The binder covers a mostly helical surface near the C-terminal end of a bacterial protein, the cytochrome c-type biogenesis protein H TPR domain-containing protein. Exposed nonpolar side chains line this surface, with charged ones around them. Plausible as they may look, all the structures and binding effects here are computed, not measured.

Target: MKYRYLYRVLITVIYGSSLVLASSAPGNEASCEKNASTLATEGKLDEGIAAIKLCLAENPSQAKAHVILGTLLFKKGDSQQAMASFNTALELQPRSSAAKTGKGVILAQAGDLKTAESILREALELNPNPARTHYELGLIYERLGDTKEALAQFKKGIISFEQRTR

Starting binder, 88 residues: MSFIEKQLKAVKKELKKSDDIEKVLKKVKKALKDQGDLEKEDSKKLYSKFQKIVEEALDEKKSIKAIKELHEIFEEIYFKNKGITLDE

Computed backbone of the complex, before any changes:
Amino acid sequence: MKYRYLYRVLITVIYGSSLVLASSAPGNEASCEKNASTLATEGKLDEGIAAIKLCLAENPSQAKAHVILGTLLFKKGDSQQAMASFNTALELQPRSSAAKTGKGVILAQAGDLKTAESILREALELNPNPARTHYELGLIYERLGDTKEALAQFKKGIISFEQRTR
Amino acid sequence: MSFIEKQLKAVKKELKKSDDIEKVLKKVKKALKDQGDLEKEDSKKLYSKFQKIVEEALDEKKSIKAIKELHEIFEEIYFKNKGITLDE
Repeated sequence: MKYRYLYRVLITVIYGSSLVLASSAPGNEASCEKNASTLATEGKLDEGIAAIKLCLAENPSQAKAHVILGTLLFKKGDSQQAMASFNTALELQPRSSAAKTGKGVILAQAGDLKTAESILREALELNPNPARTHYELGLIYERLGDTKEALAQFKKGIISFEQRTR
Repeated sequence: MSFIEKQLKAVKKELKKSDDIEKVLKKVKKALKDQGDLEKEDSKKLYSKFQKIVEEALDEKKSIKAIKELHEIFEEIYFKNKGITLDE
């Protein structure tokens, strides 16, 4: 599939980017975000976008919801609206590594590889689970023709996966 | 710990010691062969991916492709076992 690889990366941004930031028990907001993500993984992209927009209508100040919206819009091919969503997420939560990674992916797709590298390195410094960010940096270096650095970044991504405990 | 998770943990440990990904994957290939055929459907799929990655890694021109696909296997295992997480 043409987007199988990007799809898995974007799913990782949504699913692998969070340990619980909310201090409270799961609620309507977590359920709404989970519903949008589930619809996206089932290939119901427009339904996922509609679901996350309903979350944002109830509470517009959810950085995670804007990240999910940006991810779905990017998968739909609407990179301009995806960028706007990631920027809104960063206005709400300037240290959102997921939003920075999303911006980096869009910039790389547009061919602005140096700006993409810079923002992905910022995301790397903020990311408690940096495997995905290393992977995206690996993709950047591969496109830049720097085979040694690409290999090093992909290797660092694999090493960054935490062992199951707890 | 499942057999696949044990193999991925060993791969991770060997990658920390060595930049020679082909050598690491040859070790994994041997371990997979010594275990014989996997019977569970999910295990068969991951085993097939491992075999393909190992075969491609023996061609140095495909080292990047091999490590990218290996990362995908780590994500699949880690994702299934971690459930759904939305933020980092």

The binder's fourth helix lies across the target's Y135, F154, I158 and F161, while its first helix reaches I158 and I159. Each design changes the baseline, the best binder so far.

## Design 1: helix 3 and the tail

What's the predicted effect of K49W/L86I on binding? Negative. In the baseline, binder K49 has no lasting contact with the target, and L86, in the C-terminal tail, only grazes target Y15. The changed binder cannot be placed with confidence, and those sparse contacts don't explain why.

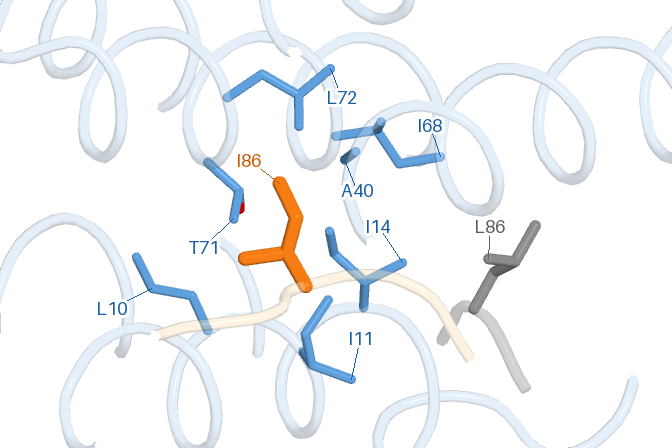
L86I, laid onto the earlier pose near target I68, T71 and L72, with the old side chain gray, the new one orange and target residues blue. Dashes in these pictures mark polar contacts in a single prediction; the text goes by what most predictions agree on, which may be fewer bonds.

## Design 2: positions 12 and 78

Is K12N/Y78W predicted to weaken the interaction? No, it is essentially unaffected. Binder K12 touches target I159 and hydrogen-bonds to its backbone; the shorter asparagine does neither. Tryptophan at 78 keeps the tyrosine's contact with target F161 and adds R164 and T165 as the binder shifts. The gain may offset the loss, and the baseline stands.

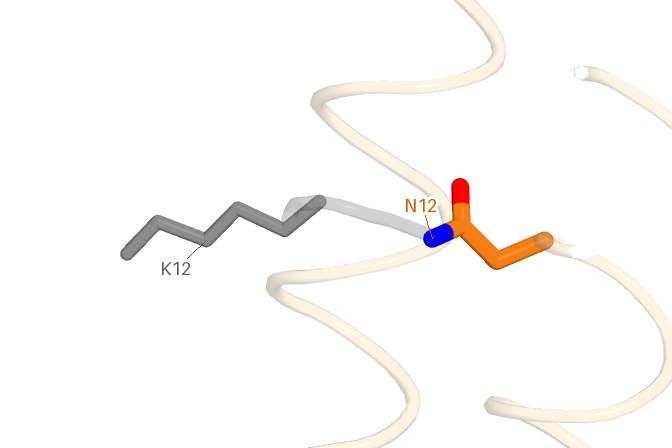
K12N, with the old binder laid onto the new pose and no target residue close enough to draw.

## Design 3: two rings on helix 4

What's the likely effect of K68F/E75H? Likely a loss in binding. Binder K68 lies against target Y135 and F154 and forms a salt bridge with E142, while binder E75 rests on target F161. The new binding mode is uncertain. Phenylalanine cannot pair with an acid, a plausible cause, though the histidine may contribute.

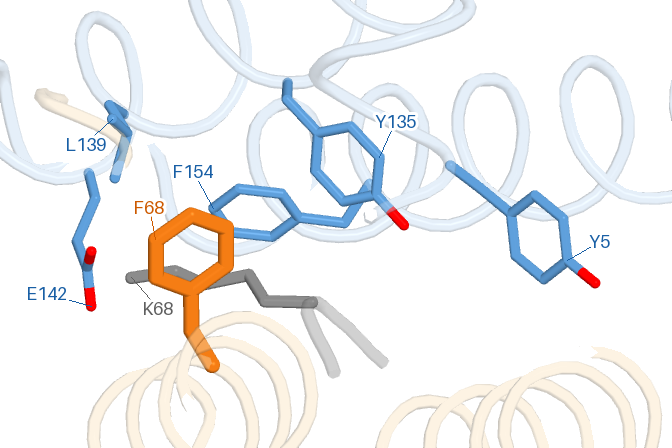
K68F among target Y135, L139, E142 and F154.

## Design 4: positions 4, 68 and 72

How does I4V/K68I/E72Q affect predicted binding? Negatively, and no reliable complex emerges. Binder I4 has no regular target contact, but the other changes remove the charges behind two salt bridges: binder K68 to target E142, and binder E72 to target R4. A second nonpolar residue at 68 hints that greasiness alone is insufficient there, without isolating that position.

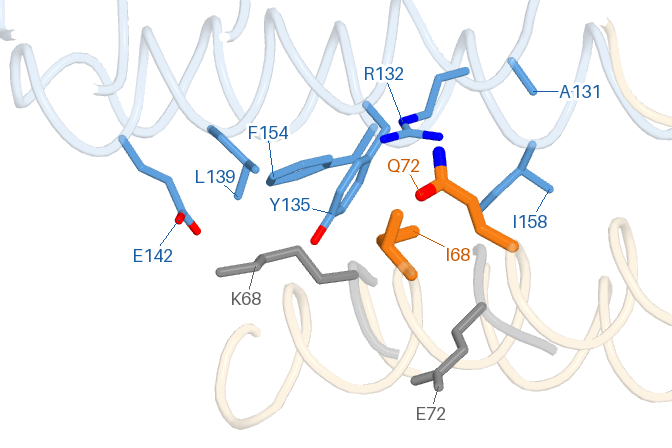
K68I/E72Q near target R132, Y135, E142 and F154.

## Design 5: positions 9 and 67

Does K9N/I67L weaken the modelled interaction? No, it stays about the same, so the baseline is kept. Binder position 9 makes no lasting contact either way. I67 touches target L151, F154, K155 and I158; leucine keeps only F154 and I158, but the binder moves and its I21 picks up K155. This nonpolar site seems to tolerate some reshaping.

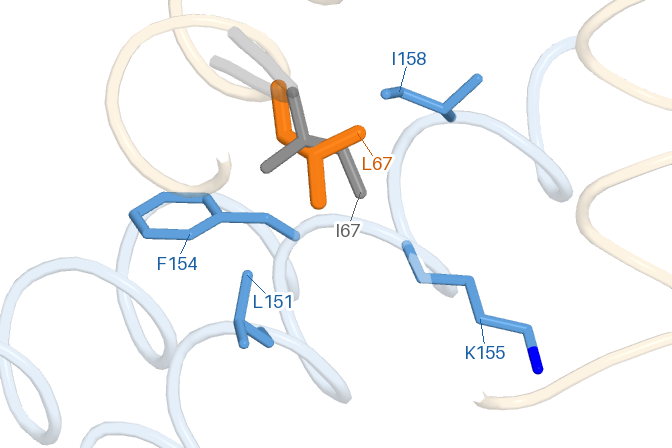
I67L beside target L151, F154, K155 and I158.

## Design 6: positions 12, 68 and 87

What should we expect from K12N/K68H/D87Q? Likely weaker binding, with no trustworthy placement on the target. Binder D87 has no regular contact in the baseline, and K12N was tolerated alongside Y78W, so suspicion falls on K68H. Histidine is shorter than lysine and mostly uncharged, probably a poor partner for target E142.

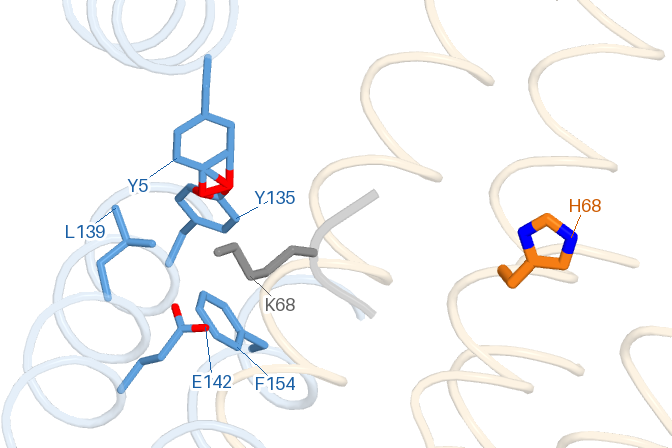
K68H, laid onto the earlier pose near target Y135, E142 and F154.

## Design 7: positions 9, 12 and 79

What's the predicted effect of K9R/K12M/F79Y? Neutral. Binder R9 newly reaches target T165. Methionine at 12 trades the lysine's hydrogen bond to target I159 for contact with I158, F161 and E162. Binder residue 79, formerly brushing target Y15, now meets F161, and binder K16 pairs with E162. The interface rearranges without a clear advantage, and the baseline stays.

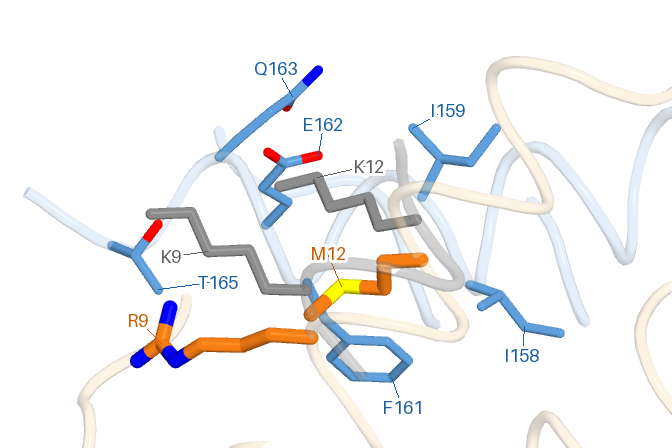
K12M/K9R near target I158, F161, E162 and T165.

## Design 8: positions 78 and 85

Is Y78D/T85P predicted to loosen the binder's hold? No, the interaction tightens, and this becomes the baseline. Aspartate at 78 still touches target F161 and adds a salt bridge with R164, which neither tyrosine nor tryptophan can form. Binder residue 85 goes from grazing target Y15 to grazing R164. As the binder resettles, its K16 pairs with target E162 and its F79 meets T41. The charge pairing may help, as may a tail stiffened by proline.

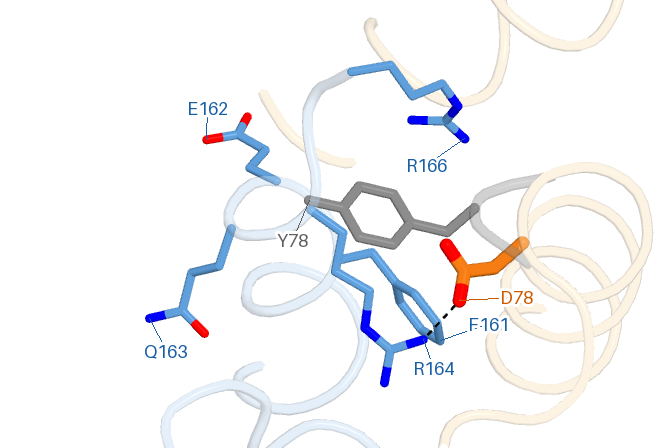
Y78D beside target F161 and R164.

## Design 9: positions 15 and 87

What's the likely effect of L15I/D87N? Likely no real change, so neither is kept. Binder residue 15 still touches target K155 and I158 but loses I159 and its backbone hydrogen bond to K155. The salt bridge from binder K16 to target E162 also goes. Binder residue 87, previously free, gains a backbone hydrogen bond to target N127, perhaps in compensation.

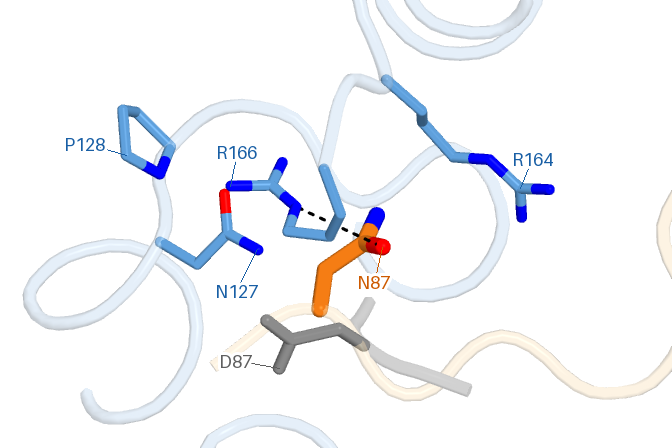
D87N near target N127, P128, R164 and R166.

## Design 10: positions 12, 67 and 68

What does K12G/I67K/K68A do to predicted binding? The effect is strongly negative, leaving no dependable model of the complex. Glycine and alanine cannot keep the salt bridges from binder K12 to target E162 and binder K68 to target E142. Lysine at 67 also puts a charge where isoleucine met the nonpolar target F154 and I158. Any of the three could hurt.

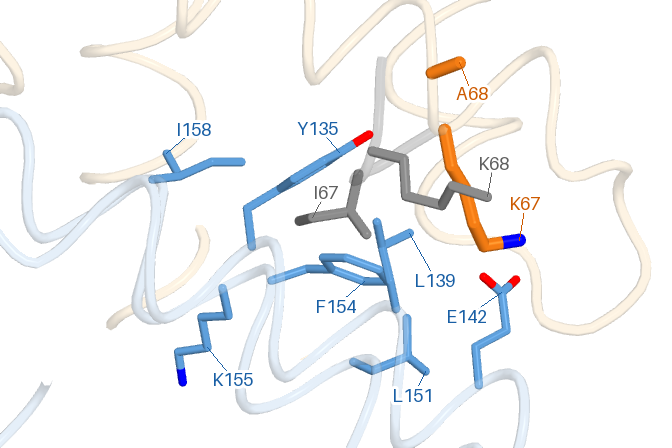
I67K/K68A, laid onto the earlier pose near target E142, F154 and I158.

## Design 11: two leucines on helix 4

Does H71L/E75L weaken the predicted interaction? No, it strengthens it, and both leucines carry forward. At binder position 71, leucine keeps the histidine's contacts with target Y135, G157 and I158, gives up A131 and F161, and gains F154. At 75, glutamate touched only target F161, whereas leucine also covers A131, R132 and Y135. Burying this largely nonpolar patch under leucines probably costs less than burying polar groups, even though helix 1 loses some contact.

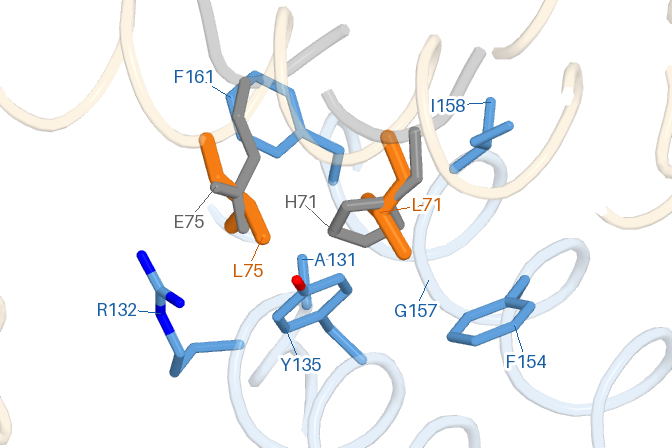
H71L/E75L against target A131, Y135, F154, I158 and F161.

## Design 12: two valines

What's the likely result of I64V/L86V? Likely a gain in binding, giving a new baseline. Binder V64 retains target T147, L151 and F154 but lets go of E142 and A150. Binder residue 86, which by now sits on target K64, V67 and I68, keeps all three. Smaller side chains may let neighbors settle: binder D87 gains a backbone hydrogen bond to target K64, and binder D19 reaches target I159.

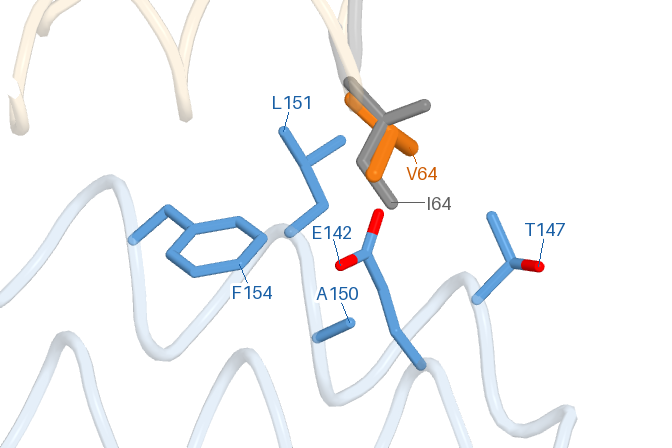
I64V near target T147, A150, L151 and F154.

## Design 13: two asparagines

What's the predicted effect of D37N/K82N? Negative. Binder residue 37 has no lasting target contact before or after. At 82, asparagine meets target R164, which the lysine did not, and binder G83 gains a backbone hydrogen bond there. Binder L15 loses target E162, but overall the contacts do not account for the decline.

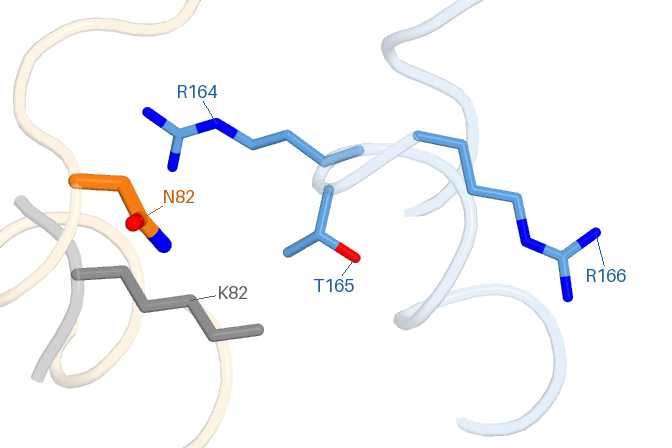
K82N beside target R164, T165 and R166.

## Design 14: positions 71, 80 and 87

Is L71W/K80N/D87Y predicted to weaken the interaction? Yes, severely, and the binder's position becomes uncertain. In the baseline, binder L71 fits against target Y135, F154, G157 and I158, where tryptophan may be too large. Binder K80 hydrogen-bonds to the backbone of target T41. Binder D87 hydrogen-bonds to target S96 and the backbone of S97 and A98, a job that suits a small carboxylate better than tyrosine. The blame cannot be divided.

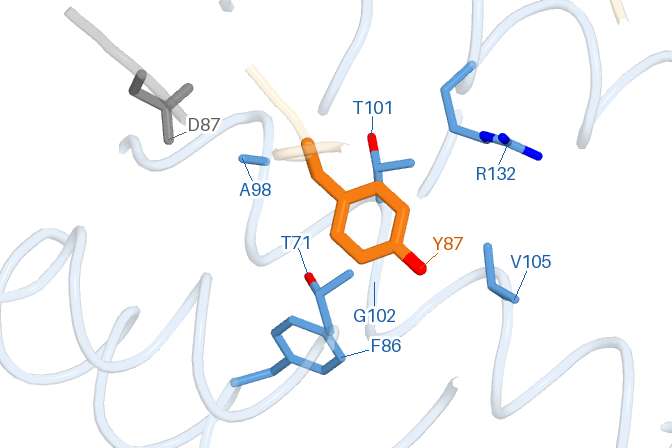
D87Y, laid onto the earlier pose near target A98, T101 and R132.

## Design 15: positions 81, 82 and 88

What should we expect from N81K/K82N/E88D? Likely a gain in binding, and all three enter the baseline. The contacts offer little explanation. Binder residue 81 stays clear of the target, N82 newly brushes target S37 and R164, and residue 88 grazes target K64 as either acid. K82N also appears in the weaker design 13, so it does not decide the outcome alone.

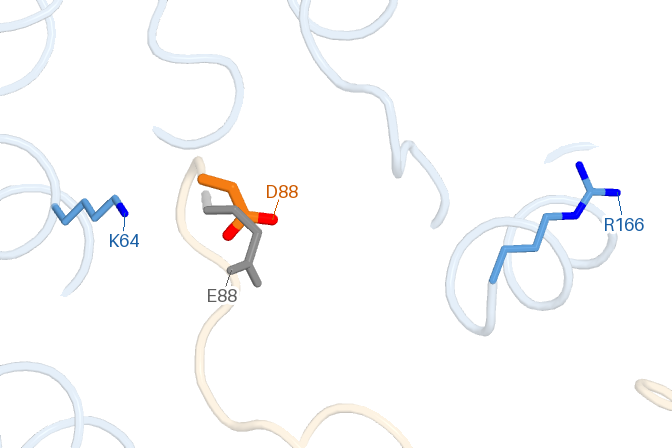
E88D near target K64 and R166.

## Design 16: the two ends

How does F3E/D88Q affect predicted binding? Very negatively. Binder residue 3 has no regular target contact in either form, while glutamine at 88 loses the aspartate's light touch on target K64. The binder shifts, and its L15 and I21 both leave target I159. Losing the terminal acid or disturbing helix 1 could be responsible, though the direct contacts seem too slight to explain so large a drop.

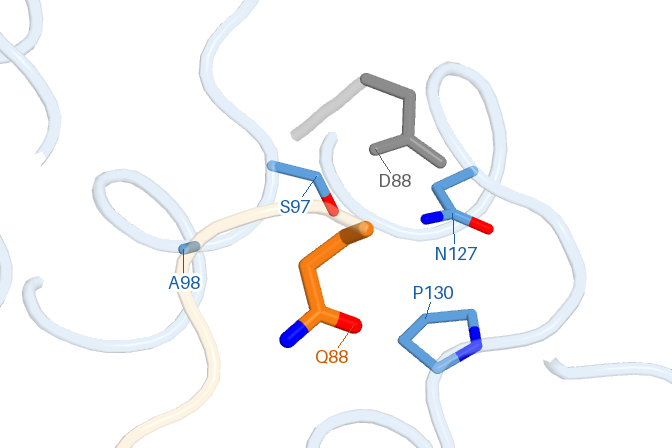
D88Q, with the old binder laid onto the new pose, near target S97, A98, N127 and P130.

## Design 17: positions 7, 43 and 72

Does Q7I/S43D/E72Q weaken the modelled interaction? No, it tightens, and the changes are kept. Binder positions 7 and 43 form no lasting target contacts before or after. Residue 72 still rests on target Y135 but loses its hydrogen bond to it. Helix 1 gives up target E162, while binder L8 gains F161, and V11 and K12 gain I158. The benefit may be indirect, through better nonpolar packing by that helix.

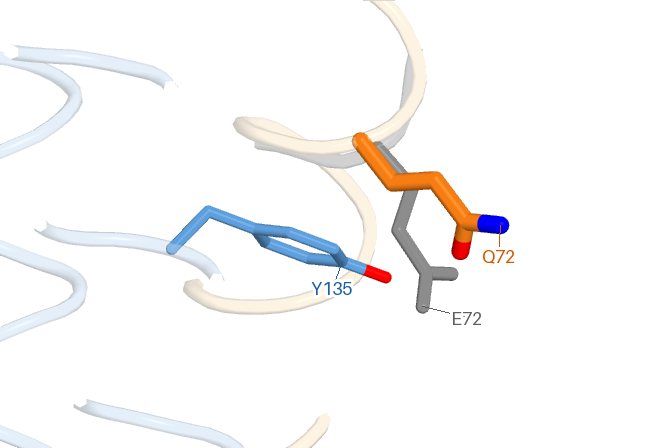
E72Q beside target Y135.

## What the target asks of a binder

Design 17 is the best overall, with a confidently modelled interface and far better predicted binding than the start.

Final binder: MSFIEKILKAVKKELKKSDDIEKVLKKVKKALKDQGDLEKEDDKKLYSKFQKIVEEALDEKKSVKAIKELLQIFLEIDFKKNGIPVDD

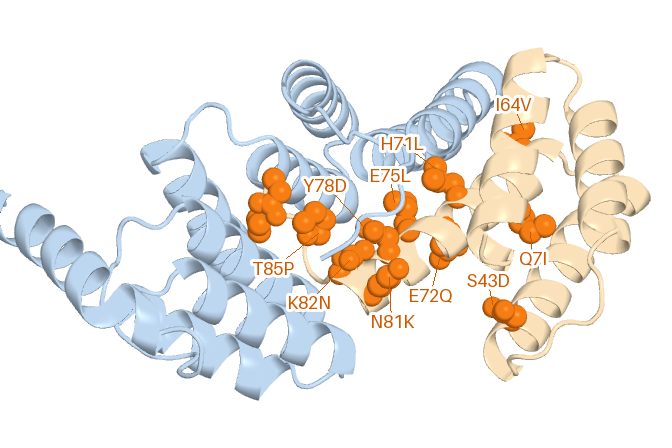
The final complex, with the target pale blue, the binder pale orange and side chains that differ from the start as orange spheres.

The predictions favor medium-sized nonpolar side chains over the target's Y135, L151, F154, I158 and F161. Binder V64, I67, L71, F74 and L75 supply them from helix 4, supported by L8, V11, L15 and I21. On a second patch, binder F79 meets target A40 and T41, and binder I84 and V86 cover the area around target I68.

At the edges, the models favor complementary charges: binder K68 with target E142, D19 with K155, D78 with R164, and D88 with K64. Binder D87 provides a small hydrogen-bond acceptor for target S96 to A98.

Since every design combines changes, the cautions are inferences. The most consistent is to keep lysine at binder position 68, as all four designs replacing it are predicted to bind worse. The predictions also lean against a charge at 67, bulky rings at 71 or 87, and removing the acid at 88.